# Binding the strand and helix surface of an acetolactate synthase small subunit

The surface covered by this minibinder on its target, the acetolactate synthase small subunit, centers on a beta strand whose backbone is available for hydrogen bonding. On one side lie a helix and its flanking loops, and on the other is a patch of charged and nonpolar side chains. The 86-residue binder meets the central strand with its second strand, the helix with its first helix, and the patch with its first strand.

Target sequence: MRPHTISVLVENRPGVLSRVAGLFTRRGFNIESLAVGTCEEPGMSRITAVVIADDEIIEQVKKQLNKLINVIKVSDITYTEHVAREIALIKVAAEPGSSRAEVMQLADNFRARIIDVGTRTVILEVTGDTGKIDALEKLLHQYGIKELVRTGKIAMPRGSKTISSKK

Starting binder sequence: SDNRFYVFIAQIDEDNVEVAFTVRHDNAEVARRSFEELAKVADTFLQRVERVVEAGSANKREEIEDAMDDALDSMRAVKRDYEAHQ

Predicted structure:
């Protein structure tokens, strides 16, 4: 039982996302996150899903996803060399003075960017793996997190290998 | 390990949007239900955006912003239900 990163290329048609998500949830798989956005081909989207399961269950999931209407390509890239990133925006209470200075130092230590400075708040942008963002979030909790937005993990294979429609 | 409920909606450019969500809950049924409801909201939202883009509406930006607002309202409702099952 471990996290698997699955990339799913789909056509943008009614109900596709619901059917993909429903396949995971109705079969008792533990989904950690799902991100969907545009990709290199018009009319298509790429879904990055993180699913907690063993290898045998993941193979079943891949087969079932491939049967869905409008699913173009399914790839488990967990064991393939890949890059993965998640982005978070974190609005933190940061009164002028030592509190703000400490928050800014934490941002620097995590290579996060200060993208807004309000009267009593600061907004950080951080990119990295899930563990990095989790760690920063935990450390910022003491100051008071006012808003938090996370994209979920997105990933692609390294090198020239590509998860795309054929051609 | 911790309960989590995160959502993200953004307009990437004139025609394109992104939506993502993360749900963890100690009660597996709450996690499953919340994830399915978020997926339905996201699906409706993506379809609404696709229709606006295909139509070539003169008010495309405003229509996409309205769709984003409606999706966020729906996701807040899912969050309230999620939180009610602490």
């Amino acid at each position: 039982m471990r996290p698997h990163t699955i990339s799913v290329l789909v056509e943008n048609r009614p109900g596709v996302l619901s059917r993909v998500a429903g396949l995971f949830t109705r079969r008792g798989f533990n989904i950690e996150s799902l991100a969907v956005g545009t990709c290199e081909e018009p009319g298509m989207s790429r879904i990055t899903a993180v699913v907690i399961a063993d290898d045998e269950i993941i193979e079943q999931v891949k087969k079932q996803l491939n049967k869905l209407i409008n699913v173009i390509k399914v790839s488990d890239i967990t064991y393939t060399e890949h890059v993965a990133r998640e982005i978070a925006l974190i609005k933190v209470a940061a009164e002028p003075g030592s509190s703000r200075a400490e928050v800014m130092q934490l941002a620097d230590n995590f290579r996060a960017r200060i993208i807004d400075v309000g009267t009593r708040t600061v907004i950080l942008e951080v990119t990295g793996d899930t563990g990095k963002i989790d760690a920063l979030e935990k450390l910022l909790h003491q100051y008071g997190i006012k808003e938090l937005v996370r994209t979920g993990k997105i990933a692609m294979p390294r090198g020239s290998k590509t998860i795309s429609s054929k051609k | 390990s911790d309960n989590r409920f995160y959502v993200f909606i953004a307009q990437i450019d004139e025609d394109n949007v992104e939506v993502a969500f993360t749900v963890r809950h100690d009660n597996a049924e709450v996690a499953r239900r919340s994830f399915e409801e978020l997926a339905k909201v996201a699906d409706t939202f993506l379809q609404r955006v696709e229709r606006v883009v295909e139509a070539g509406s003169a008010n495309k930006r405003e229509e996409i912003e309205d769709a984003m607002d409606d999706a966020l309202d729906s996701m807040r409702a899912v969050k309230r239900d999620y939180e009610a099952h602490q």

All complexes here are models, so contacts and binding outcomes alike are predicted rather than measured. Each candidate makes swaps in the current lead, initially the starting binder, and is compared with it. Residues belong to the binder unless marked as the target's.

## The paired strands and the start of the target helix

The first candidate is Val17Asn + Arg24His. Val17 grazes target Gly37 and Thr38, while Arg24 forms a salt bridge with target Glu32. The pair is predicted to be very harmful. No reliable bound arrangement emerges, but histidine, shorter and mostly neutral, is probably a poor partner for the glutamate.

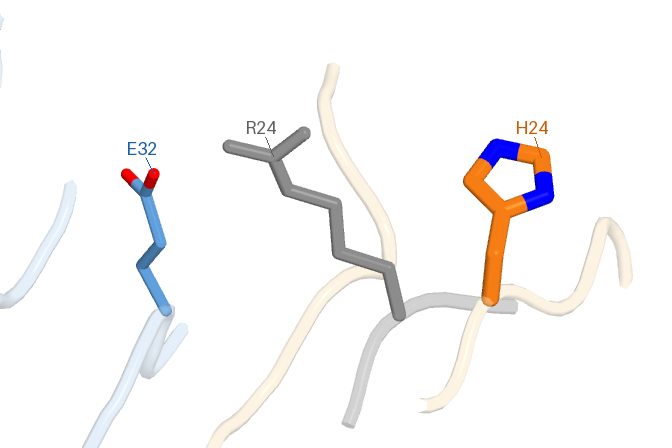
Arg24His is overlaid on the lead's pose near target Glu32, with the old side chain gray, the new one orange and the target blue. In every panel, a dashed line is a polar contact in that particular model; the text follows the consensus of the predictions, so the two can differ.

In Asn16Gln + Asp43Leu, the original Asn16 rests on target Thr38. Asp43 touches target Gly15 and Leu17 and hydrogen-bonds to the glycine's backbone. The predicted effect is harmful, and the new contacts are uncertain. Aspartate suits the exposed backbone NH groups at the start of a helix, which a leucine side chain cannot satisfy.

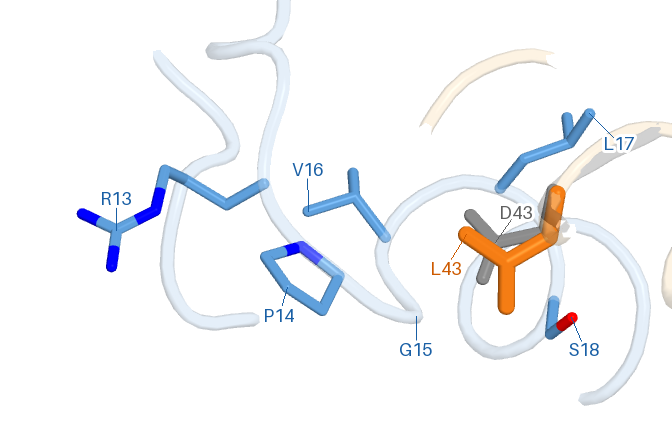
Asp43Leu is overlaid on the lead's pose beside target Arg13 through Ser18.

Arg24His + Asp43Met replaces the partners of both target Glu32 and target Gly15. This is predicted to be strongly harmful. The binder cannot be placed with confidence, plausibly because two polar anchors go at once.

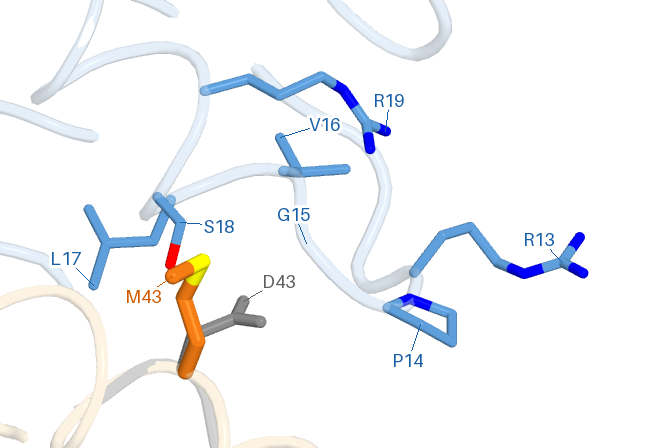
Asp43Met is superimposed on the lead's pose near target Arg13 through Arg19.

Val19Tyr + Asp43Val changes the same aspartate along with Val19, whose backbone pairs with target Val36. Modeling finds it very harmful and yields no dependable complex. Valine cannot supply aspartate's hydrogen bond, and tyrosine may crowd the paired strands.

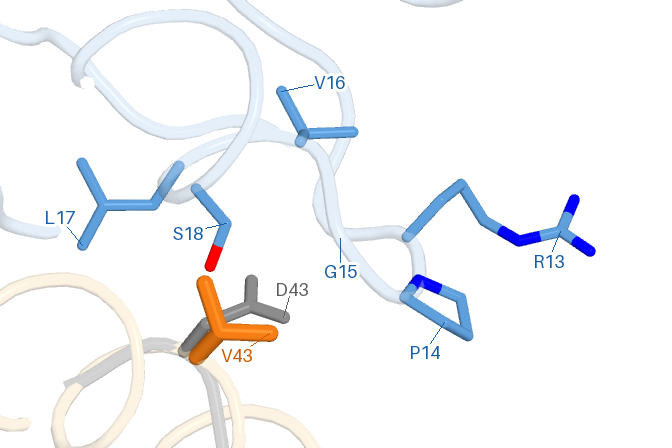
Asp43Val is laid onto the lead's pose beside target Gly15, Leu17 and their neighbors.

## The flanks of the central strand

Next comes Tyr6Met + Val23Ala + Ala39Thr. Tyr6 hydrogen-bonds to target Glu137 and lies against target Leu148 and Arg150. Val23 skims target Ile31 and Glu32, and Ala39 skims the target helix. The trio is predicted to be harmful. Its geometry is unresolved, though losing the tyrosine hydroxyl and ring is one possible cause.

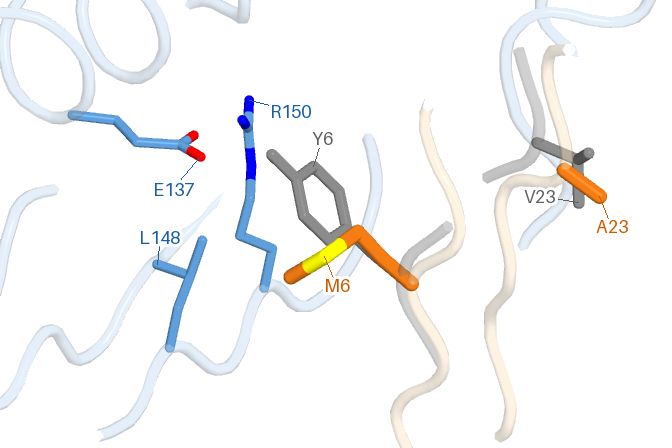
Tyr6Met and Val23Ala are shown with target Glu137, Leu148 and Arg150.

Val17Glu + Arg32Glu alters the light contact with target Gly37 and Thr38, plus an arginine resting on target Thr25. The prediction is very harmful, with no trustworthy placement. The added negative charge may be unwelcome on a surface that already has acidic groups.

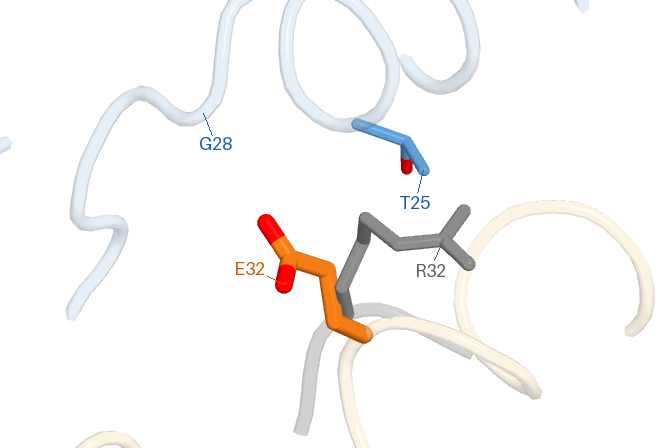
Arg32Glu is shown near target Thr25 and Gly28.

Ala20Ser + Glu36Leu is also made in the starting binder. Ala20 contacts target Ala35 and Thr151, and Glu36 hydrogen-bonds to target Thr25. The pair is predicted to be helpful and becomes the current lead. Ser20 still touches target Ala35 and adds a hydrogen bond to the backbone of target Gly152. Leu36 only brushes the target helix, and Phe35 loses contact with target Thr25. A small hydroxyl satisfying a backbone group could explain the gain, although neither swap is tested alone.

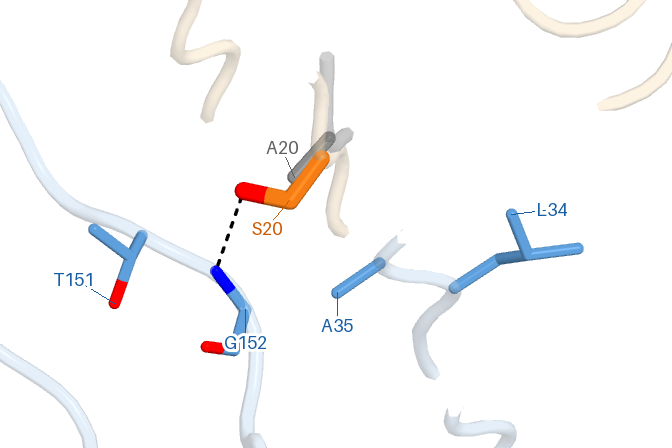
Ala20Ser is shown among target Leu34, Ala35, Thr151 and Gly152.

## The binder helix and its neighboring strands

Asn16Gly + Phe35Trp replaces an asparagine now hydrogen-bonded to target Thr38 and a ring nestled against target Ala21, Ile31, Ser33 and Leu34. It is predicted to be strongly harmful, leaving the binding geometry uncertain. Tryptophan may be too large here, and glycine may loosen the strand.

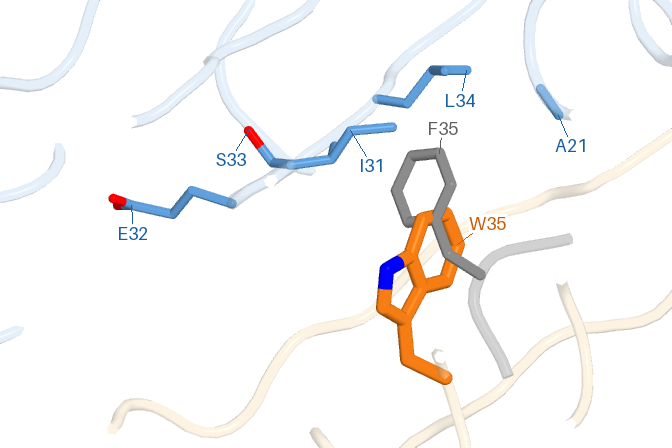
Phe35Trp is shown with target Ala21 and Ile31 through Leu34.

Phe35Met + Gln47Asp + Glu50Arg changes the same ring. Gln47 touches target Arg13 and Pro14, bonding to the former's backbone, and Glu50 contacts target Asn12. This candidate is predicted to be helpful, and all three swaps carry forward. Met35 fits against target Ile31 and Leu34, Asp47 stays on target Pro14, and Arg50 makes only glancing contact. Thr22 gains a hydrogen bond to target Ser33 and Arg32 gains one to the backbone of target Gly28, while Asp43 loses its bond to target Gly15. Flexible methionine may let the interface settle, but the credit belongs to the set.

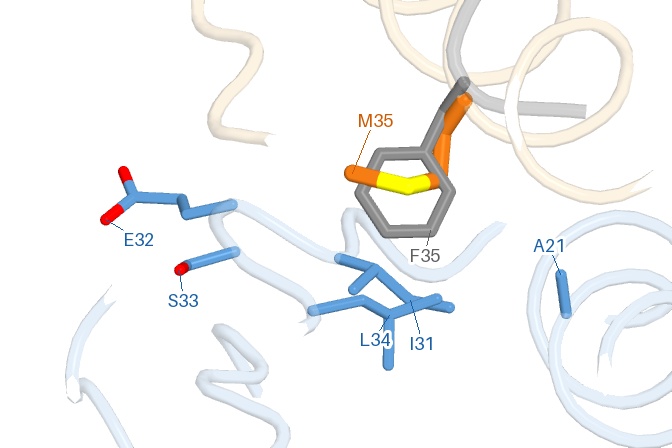
Phe35Met is shown beside target Ala21, Ile31, Ser33 and Leu34.

Asn16Tyr + Val19Phe + Val23Asn changes the contact with target Thr38 and two valines whose backbones pair with target Val36 and Glu32. The predicted result is very harmful. All those contacts survive and others appear, though Thr22 loses its bond to target Ser33. The contacts do not readily explain so large a drop.

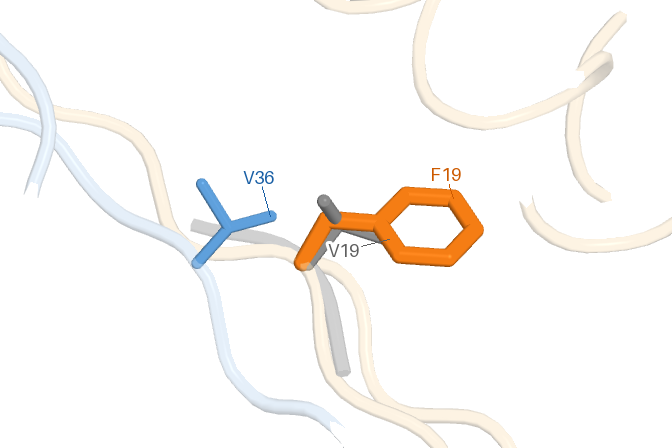
Val19Phe is shown next to target Val36.

In Phe21Asn + Arg32Gln, the original Phe21 leans on target Leu34 and pairs with its backbone. Arg32 spans target Thr25 and the target loop from Gly28 to Asn30. The swaps are predicted to be very harmful together. No reliable complex results, and a polar asparagine beside that leucine is a plausible cause.

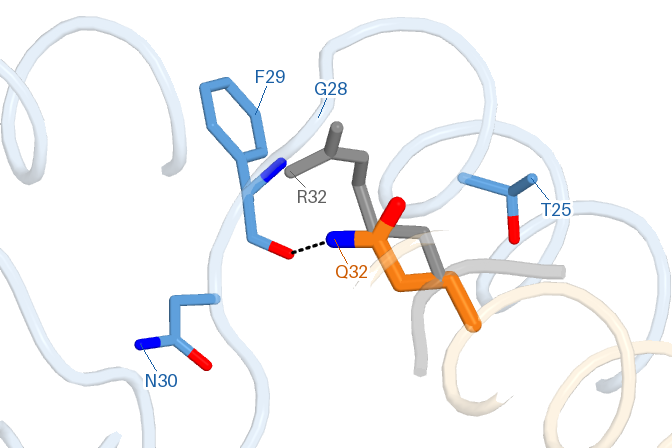
Arg32Gln is shown with target Thr25, Gly28, Phe29 and Asn30.

Ser20Thr + Phe21Ile + Asp43Tyr alters the partners of target Gly152 and Leu34, along with an aspartate that now hydrogen-bonds to target Leu17 and Ser18. Modeling rates it strongly harmful and cannot settle on a placement. Tyrosine probably fits poorly at the start of the target helix, and the branched strand residues may add strain.

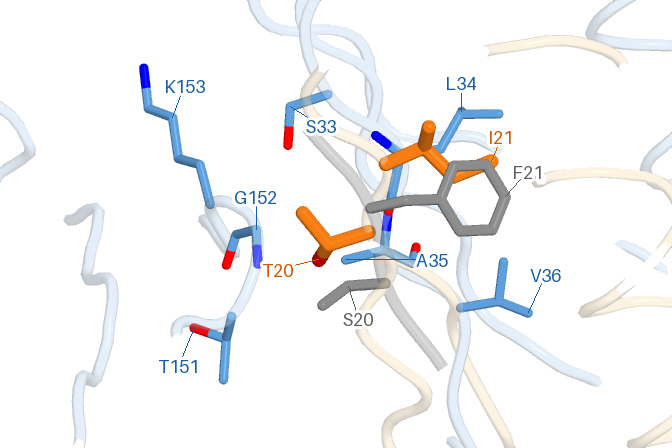
Ser20Thr and Phe21Ile are overlaid on the lead's pose near target Leu34, Ala35 and Gly152.

Arg4Lys + Phe8Glu + Asp43Ser changes that aspartate together with the first strand, where Arg4 forms a salt bridge with target Asp134 and Phe8 covers target Val149 and Thr151. The prediction is very harmful, with the contacts unresolved. Glutamate would put charge against a largely nonpolar spot, and serine may not reproduce aspartate's bonds.

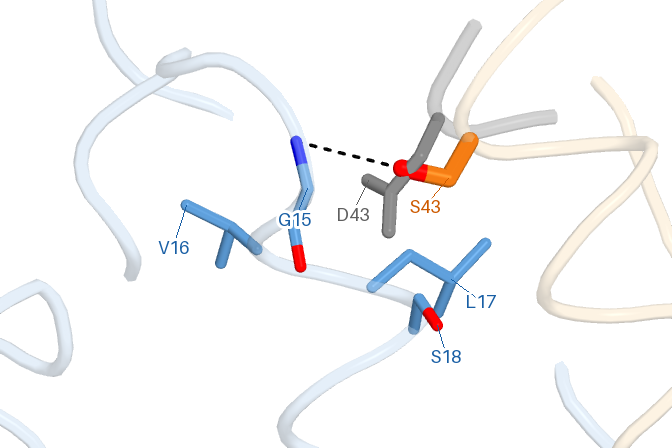
Asp43Ser is shown beside target Gly15 through Ser18.

Ala39Leu + Leu46Tyr enlarges an alanine sitting on target Leu17 and a leucine just reaching target Val36. This is predicted to be very harmful. The model gives no dependable arrangement, perhaps because the extra bulk holds the binder helix away.

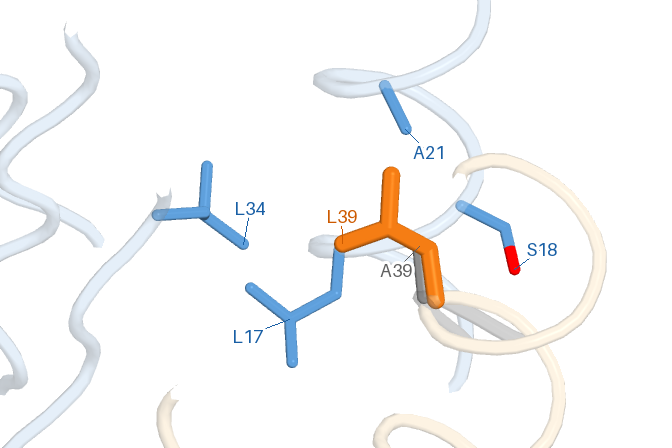
Ala39Leu is shown among target Leu17, Ser18, Ala21 and Leu34.

## The loop after the target helix and the strand beyond it

Ala28Pro + Arg32Gln replaces an alanine grazing target Asn30 and the arginine lying across that loop. The combination is predicted to be helpful and becomes the current lead. Pro28 has no lasting target contact. Gln32 touches less of the loop but keeps target Thr25 and the hydrogen bond to target Gly28, while Arg50 settles on target Arg13. These contacts offer little explanation, though proline may steady the start of the binder helix. Since Arg32Gln is tolerated here, Phe21Asn looks the likelier problem in the earlier pairing.

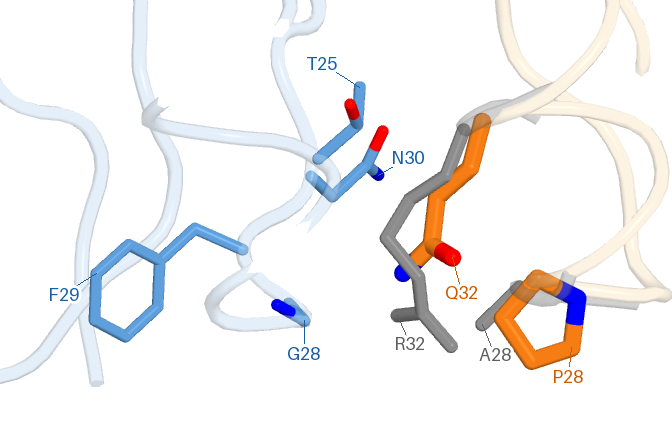
Arg32Gln and Ala28Pro are shown with target Thr25 and Gly28 through Asn30.

Asn16Ser + Val19Phe revisits the partners of target Thr38 and Val36. Its predicted effect is harmful. Ser16 hardly reaches the threonine, and although Phe19 keeps the backbone pairing, Phe21 no longer rests on target Leu34. The new ring may disturb its neighbor, consistent with the other candidates carrying an aromatic at position 19.

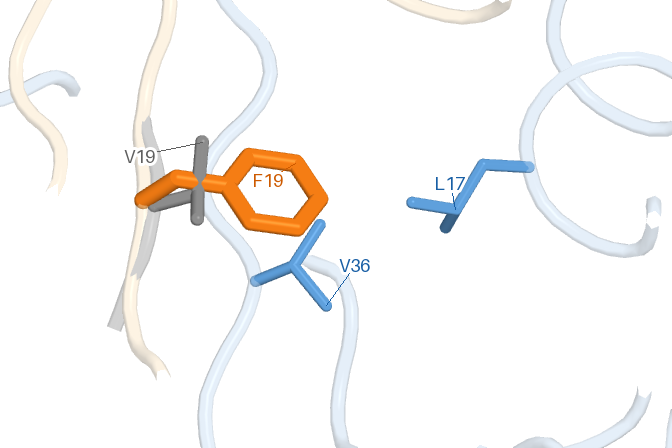
Val19Phe is shown with target Leu17 and Val36.

Phe21Val + Met35Ile changes two residues touching target Leu34, with Met35 also reaching target Ile31 and Ser33. The pair is predicted to be harmful. Val21 preserves the old contacts, but Ile35 retains only target Ile31. These shorter, branched side chains probably fill the space less well.

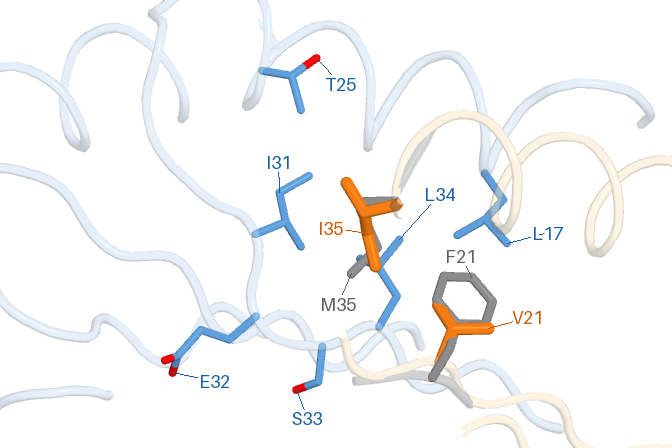
Phe21Val and Met35Ile are shown with target Leu17, Thr25 and Ile31 through Leu34.

Val19Asn + Leu46Phe changes the backbone partner of target Val36 and the leucine brushing that same residue. The prediction is strongly harmful, with no reliable bound structure. Asparagine favors strands less than valine does, and phenylalanine, like tyrosine before it, may crowd position 46.

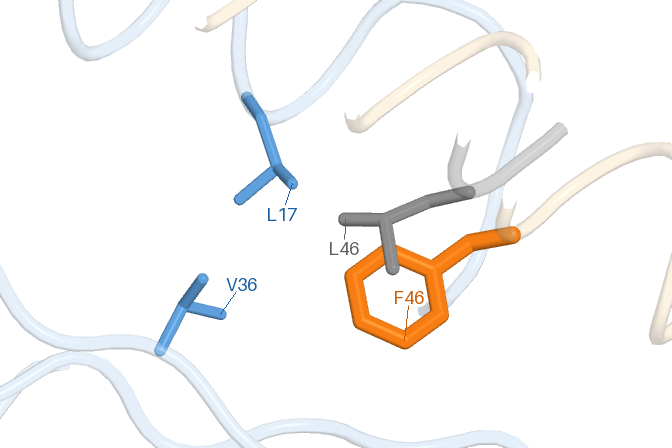
Leu46Phe is shown near target Leu17 and Val36.

## The whole interface

The best design in the series carries Ala20Ser + Ala28Pro + Arg32Gln + Phe35Met + Glu36Leu + Gln47Asp + Glu50Arg. Together these swaps are predicted to be very helpful relative to the start, and the interface is modeled with confidence.

Final binder sequence: SDNRFYVFIAQIDEDNVEVSFTVRHDNPEVAQRSMLELAKVADTFLDRVRRVVEAGSANKREEIEDAMDDALDSMRAVKRDYEAHQ

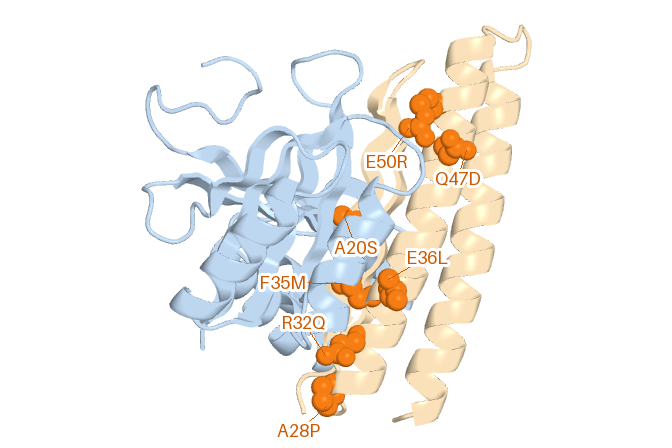
The final complex shows the target in pale blue and the binder in pale orange, with side chains that differ from the start as orange spheres.

The predictions favor a binder strand whose positions 19, 21 and 23 pair with the backbone of target Val36, Leu34 and Glu32, with compact valines at 19 and 23 and phenylalanine at 21. The alternating positions are polar: Ser20 bonds to target Gly152, Thr22 to target Ser33 and Arg24 to target Glu32. On the neighboring patch, the favored designs keep Arg4 for target Asp134, Tyr6 for target Glu137 and Phe8 over target Val149.

Along the binder helix, they favor a hydrogen-bond donor at 32, flexible nonpolar methionine at 35, small alanine at 39 and aspartate at 43, facing the start of the target helix. Because swaps always come in groups, each preference is an inference. With that caution, the predictions argue against aromatics at 19 and 46, extra bulk at 35 and 39, polar replacements for Phe8 or Phe21, and giving up Arg24 or Asp43.